A phenylalanine on a surface loop, flanked by other aromatic residues and a few glutamates, marks this site on the C2 DOCK-type domain of human Dedicator of cytokinesis protein 4. Against it sits a 65-residue minibinder. All structures and binding effects described here are predicted by computation, and none has been measured at the bench.

Target sequence: RNDLYITIERGEFEKGGKSVARNVEVTMFIVDSSGQTLKDFISFGSGEPPASEYHSFVLYHNNSPRWSELLKLPIPVDKFRGAHIRFEFRHCSTKEKGEKKLFGFSFVPLMQEDGRTLPDGTHELIVHKCEENTNLQDTTRYLKLPFSKGIFLGNNNQAMKATKESFCITSFLC

Starting binder: EPTEAEVIAVVRALPADRQTARLGGYRLAVMDYPDGRLEYALRPVGSTDPSKDVRRPLPADVRRQ

Backbone model:
Amino acid sequence: RNDLYITIERGEFEKGGKSVARNVEVTMFIVDSSGQTLKDFISFGSGEPPASEYHSFVLYHNNSPRWSELLKLPIPVDKFRGAHIRFEFRHCSTKEKGEKKLFGFSFVPLMQEDGRTLPDGTHELIVHKCEENTNLQDTTRYLKLPFSKGIFLGNNNQAMKATKESFCITSFLC
Amino acid sequence: EPTEAEVIAVVRALPADRQTARLGGYRLAVMDYPDGRLEYALRPVGSTDPSKDVRRPLPADVRRQ
């Protein structure tokens, strides 16, 4: 018996174009080993109908947003192998109503290569910059990248690792 | 739509380590800004459009212990 609890803690993002502070929305998806989004495994708490996506509140004009929002993910353990969570970061326009532009993403695998689950605690995740039209549905392109700032996979990531940008979550598997 | 008084009552009842609650048909969050401002935000359950959020300043003393 287990439920995964994820707190969407905070982010540190570089300014967008024209040096304007960002209006960041985080969206979260749980993705299985086949690259498909798992449905109905995100809950905001007791009595809440489950969702397939999380959409954060937006703290406007804020490059260091702090959400501290707790989510319950009642994912069966047999779905953990090969699964990951993807976080997508979008700038939300105040002038173009409803316009959101993707600028980055983070991800975290639910199970390590040795079969252990994601350790409990705080994870400082790498923010991978991407273009507005980047196809994140093709998970094979990013799953080889490092995901945590404390993990370094060879020498091919030094130029890609944003020195100031990060996205922090806290996880507990109960 | 919840009133400010209803929101403040819920925020005061939140455990110190919680920033969110459900209030009727809305998601409620207490939002911290780097400059020390507090505000609350309400979003209808099921909405993904942040332009429809209700956002109001929160008095500084609401989260005091």

The binder presents three strands and their loops. Its Arg27, Ala29, Met31, Ala41, Arg43 and Asp53 surround the target's Phe57, while its Arg22 and Arg27 form salt bridges with the target's Glu48 and Glu69, respectively. All mutations are in the binder, and each design is built from and compared with the best so far, the reference.

Mutating arginine 27 to alanine, proline 34 to tyrosine and threonine 48 to tyrosine leaves the ranking about level. On the second strand, Ala27 still touches the target's Phe57 but gives up Phe44, the Glu69 salt bridge and a hydrogen bond to the His55 backbone. In the binder's loops, Tyr34 finds no steady partner, while Tyr48 lies against the target's Phe44, Tyr54 and His55. The pose shifts, and gains may be offsetting losses.

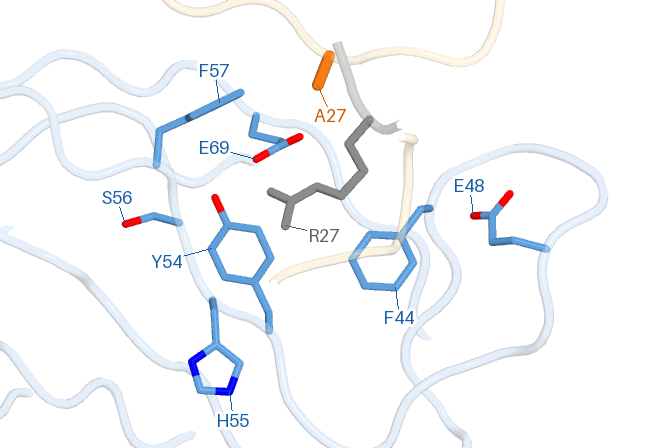
Arginine 27 to alanine, with the old side chain gray, the new one orange, and target residues including Phe44, Phe57 and Glu69 blue. Throughout, dashed lines are the polar contacts of just the one model drawn; the text counts only contacts that most of the models share.

Threonine 20 to lysine also ranks alongside the reference. This first-strand residue keeps its contact with the target's Glu69, adding Phe57 and a hydrogen bond to the Trp67 backbone. The binder's Arg27, however, trades Glu69 for Glu48 and loses its His55 bond, so the two positive side chains may be competing.

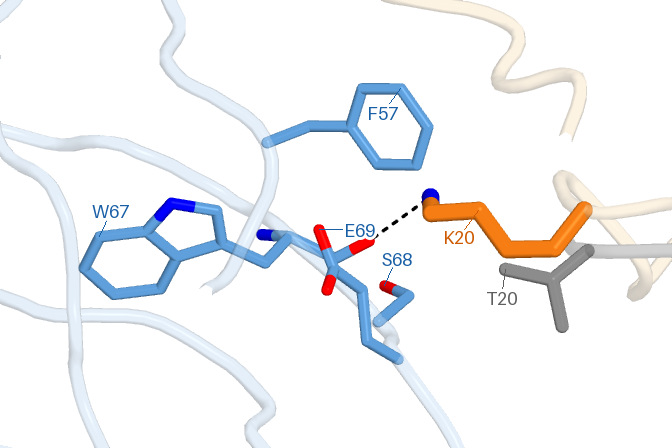
Threonine 20 to lysine, beside the target's Phe57, Trp67 and Glu69.

A design combining arginine 22 to histidine, tyrosine 33 to valine and proline 50 to tryptophan is far inferior by the score. His22 exchanges the salt bridge to the target's Glu48 for contact with Phe44, and Val33 loses a glancing touch on Leu59 and Tyr60. The binder's Trp50 spreads from its loop across the target's Val58, Tyr60 and Cys92 to Thr94, while its Arg43 loses a bond to His55. Lost polar contacts may outweigh the added surface, but no single mutation can be blamed.

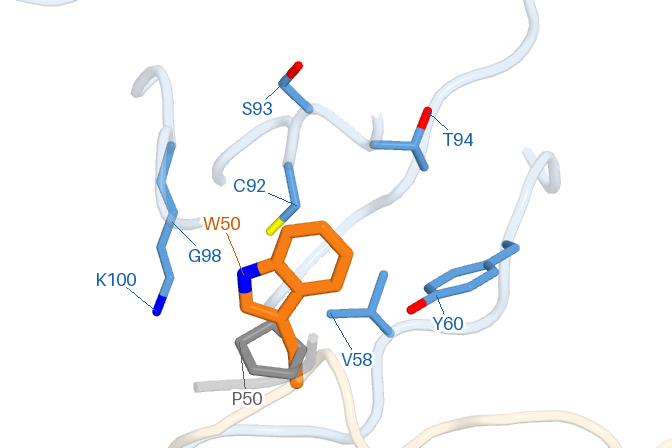
Proline 50 to tryptophan, with the target's Val58, Tyr60, Cys92 and Lys100.

Arginine 18 to valine is expected to enhance affinity and becomes the reference. The loop arginine only grazes the target's Leu70, and valine makes no steady contact. The binder resettles, bringing its Gln19 onto the target's Leu59 and its Tyr33 onto Tyr60, while its Pro50 loosens. The benefit is presumably indirect.

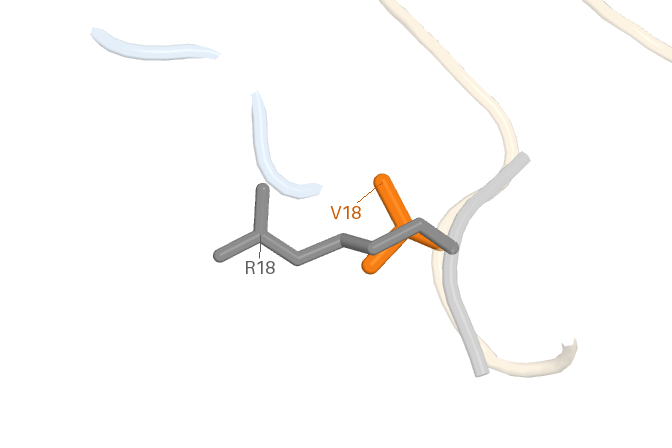
Arginine 18 to valine, with the old binder laid onto the new pose.

Together, arginine 27 to isoleucine, valine 30 to phenylalanine and glycine 46 to valine rank far lower. The binder cannot be placed reliably, so there are no new contacts to read. Isoleucine cannot supply arginine's polar bonds, but added bulk at the other two positions, which previously just brush the target, could also contribute.

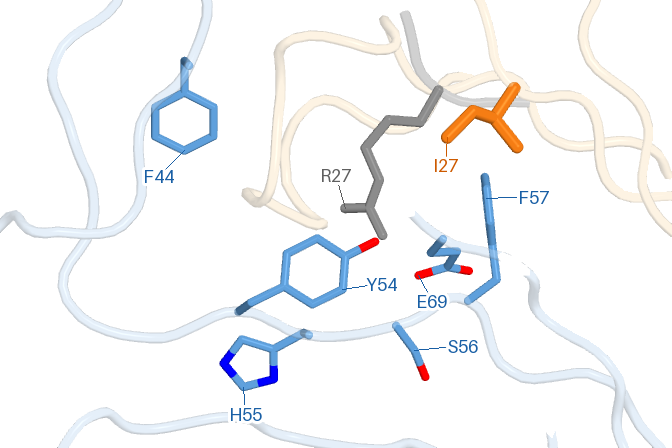
Arginine 27 to isoleucine, with the target's Phe44, His55, Phe57 and Glu69.

Glutamine 19 to asparagine makes little difference to the score. The shorter amide still rests on the target's Leu59 and hydrogen-bonds to the Arg66 backbone, so either length seems to serve in this loop.

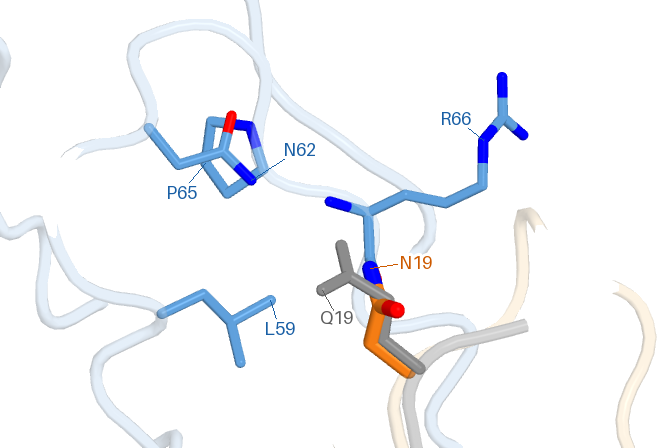
Glutamine 19 to asparagine, near the target's Leu59 and Arg66.

Changing valine 45 to alanine is expected to reduce affinity. The loop valine sits against the target's Phe44 and Glu48, which alanine hardly reaches, and the binder's Arg43 loses its bond to the Ser56 backbone. Thinner cover over the aromatic ring is a plausible cause.

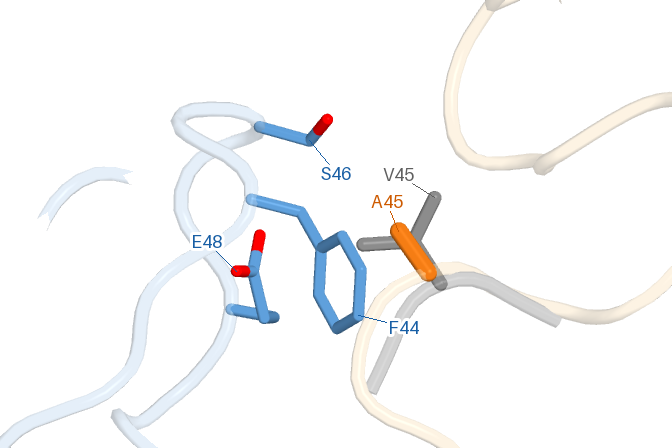
Valine 45 to alanine, facing the target's Phe44, Ser46 and Glu48.

With alanine 16 to proline, the ranking holds steady. Neither residue makes lasting contact from this loop, and the rearrangements elsewhere have no evident net effect.

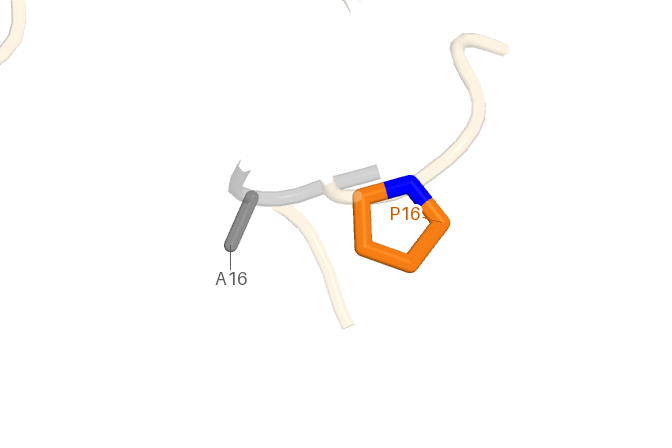
Alanine 16 to proline in the binder.

Arginine 27 to methionine alone is far inferior by the score. Methionine touches the target's Phe57 and Glu69 but loses Phe44, the His55 backbone bond and the salt bridge. This suggests that arginine's charged tip matters beyond the packing of its stem. The earlier alanine may have been tolerated because it came with other mutations and a shifted pose.

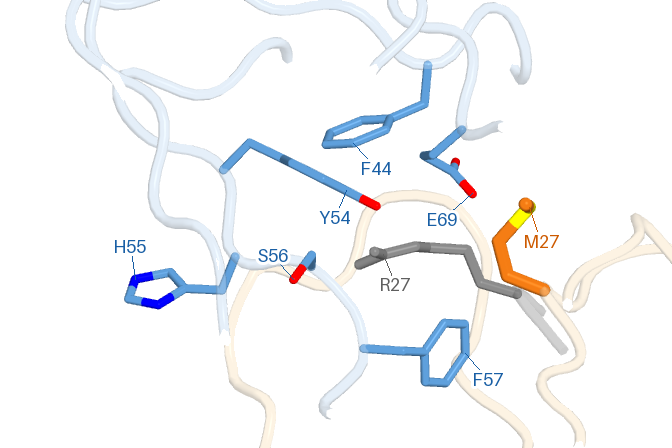
Arginine 27 to methionine, among the target's Phe44, His55, Phe57 and Glu69.

Combining valine 45 to alanine, proline 50 to serine and arginine 55 to tryptophan ranks higher, and all three pass into the reference. Where proline only skims the target's Glu25 and Lys100, serine hydrogen-bonds to both, as suits a hydroxyl that can donate and accept. Binder position 55 moves from the target's Tyr60 to Phe57, and Ala45 this time holds on to Phe44 and Glu48. Since that alanine ranks lower alone, the gain probably comes from Ser50, Trp55 or the combination.

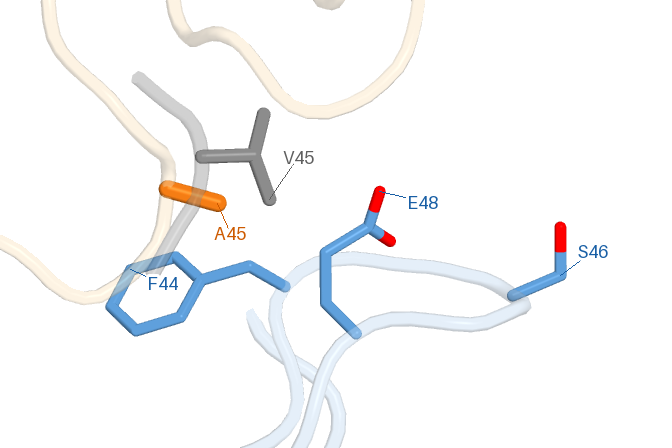
Valine 45 to alanine in the triple mutant, with the target's Phe44, Ser46 and Glu48.

Threonine 20 to lysine, alanine 41 to isoleucine and serine 50 to lysine are together expected to reduce affinity sharply. No dependable pose emerges. Isoleucine may crowd the target's Phe57, and Lys50 would replace serine's bonds with a positive charge near the target's Lys100. Lys20 was harmless earlier, which casts suspicion on the other two without separating them.

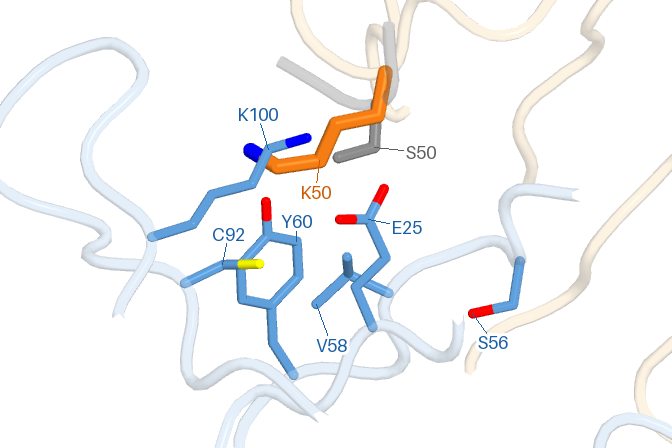
Serine 50 to lysine, with the target's Glu25, Val58 and Lys100.

Arginine 43 to glutamine ranks far lower. On the third strand, glutamine still lies against the target's Phe57 but drops the hydrogen bonds to the His55 and Ser56 backbone. It is probably too short to bridge those carbonyls as arginine does.

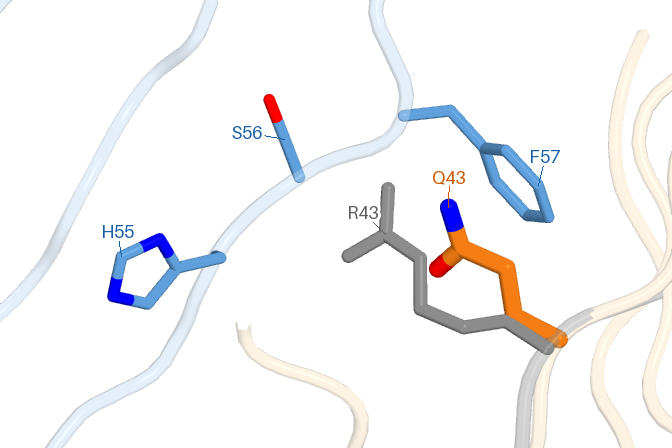
Arginine 43 to glutamine, beside the target's His55, Ser56 and Phe57.

The score hardly moves with glutamate 1 to methionine, valine 18 to arginine and valine 54 to isoleucine. Binder positions 1 and 54 make no steady contact before or after, and the restored Arg18 only grazes the target's Ser68. Valine's earlier advantage at position 18 may therefore depend on context.

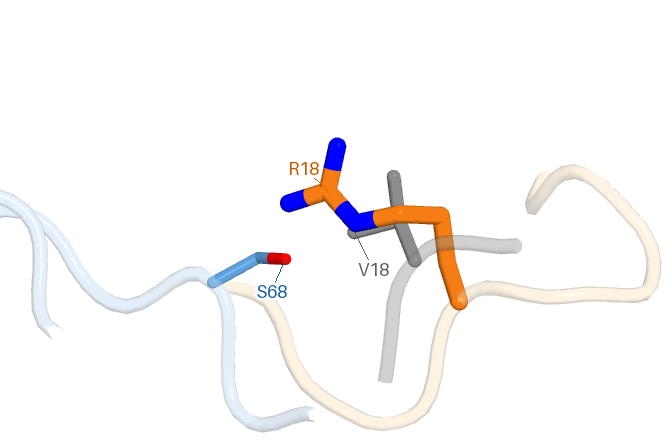
Valine 18 to arginine, near the target's Ser68.

Methionine 31 to isoleucine is expected to leave affinity about unchanged. This second-strand residue switches from the target's Tyr60 to Leu59, apparently an even trade of hydrophobic contacts.

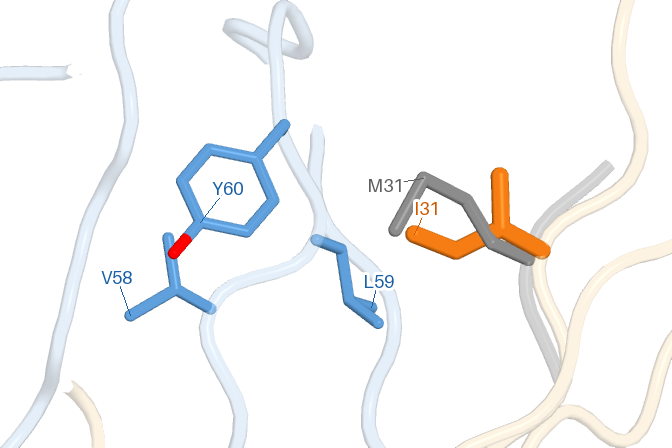
Methionine 31 to isoleucine, with the target's Val58, Leu59 and Tyr60.

Alanine 45 to tyrosine is slightly superior by the score and is carried forward. The ring meets the same target residues, Phe44 and Glu48, perhaps covering them more fully. The binder's Gln19 and Met31 also gain contacts with the target's Arg66 and Leu59, respectively.

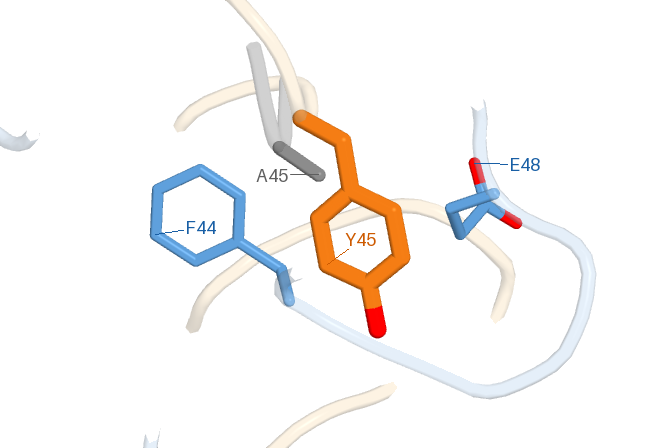
Alanine 45 to tyrosine, against the target's Phe44 and Glu48.

Threonine 48 to tyrosine probably ranks lower, and the reference stands. Tyrosine keeps the loop's packing and backbone hydrogen bond with the target's His55 and extends to Ala51 and Glu53, while the binder's Gln19 slips off Arg66. These contacts do not clearly explain a decline.

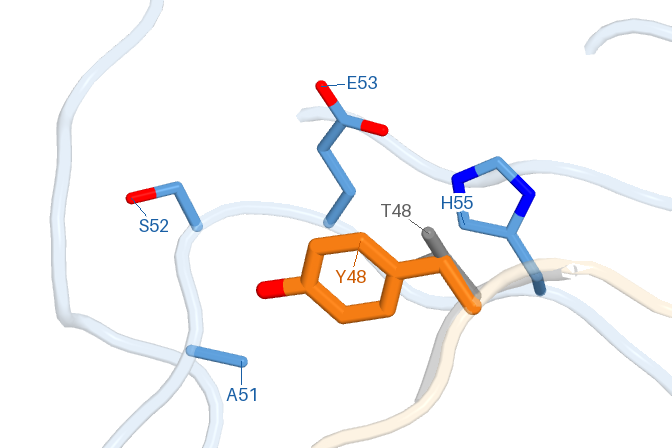
Threonine 48 to tyrosine, with the target's Ala51, Glu53 and His55.

The best design overall thus carries arginine 18 to valine, valine 45 to tyrosine, proline 50 to serine and arginine 55 to tryptophan. It ranks far higher than the start, and its interface is predicted with confidence.

Final binder: EPTEAEVIAVVRALPADVQTARLGGYRLAVMDYPDGRLEYALRPYGSTDSSKDVWRPLPADVRRQ

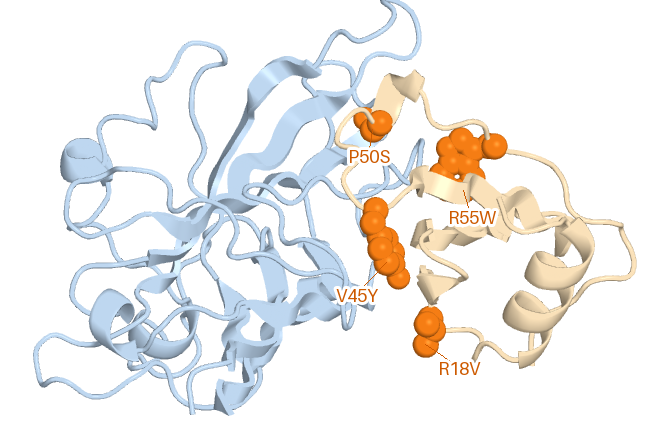
The final complex, with the target pale blue, the binder pale orange and side chains that differ from the start as orange spheres.

The predictions favor a binder that encloses the target's Phe57 and hydrogen-bonds to the backbone beside it. Arginines at binder positions 27 and 43 do both, and Arg27 joins Arg22 in pairing with the target's Glu69. Alanines at 29 and 41 lie against the Phe57 ring, though neither is tested alone, and position 31 accepts methionine or isoleucine.

Around that core, the predictions lean toward something larger than alanine at binder position 45, over the target's Phe44, and toward threonine at 48. A small hydroxyl at 50 appears to suit the target's Glu25 and Lys100, although its benefit cannot be separated from that of Trp55, which is not among the final design's steady contacts. They disfavor swapping either central arginine alone for the neutral residues tried and, less certainly, adding bulk at 41 or 48 or placing a large or positive side chain at 50.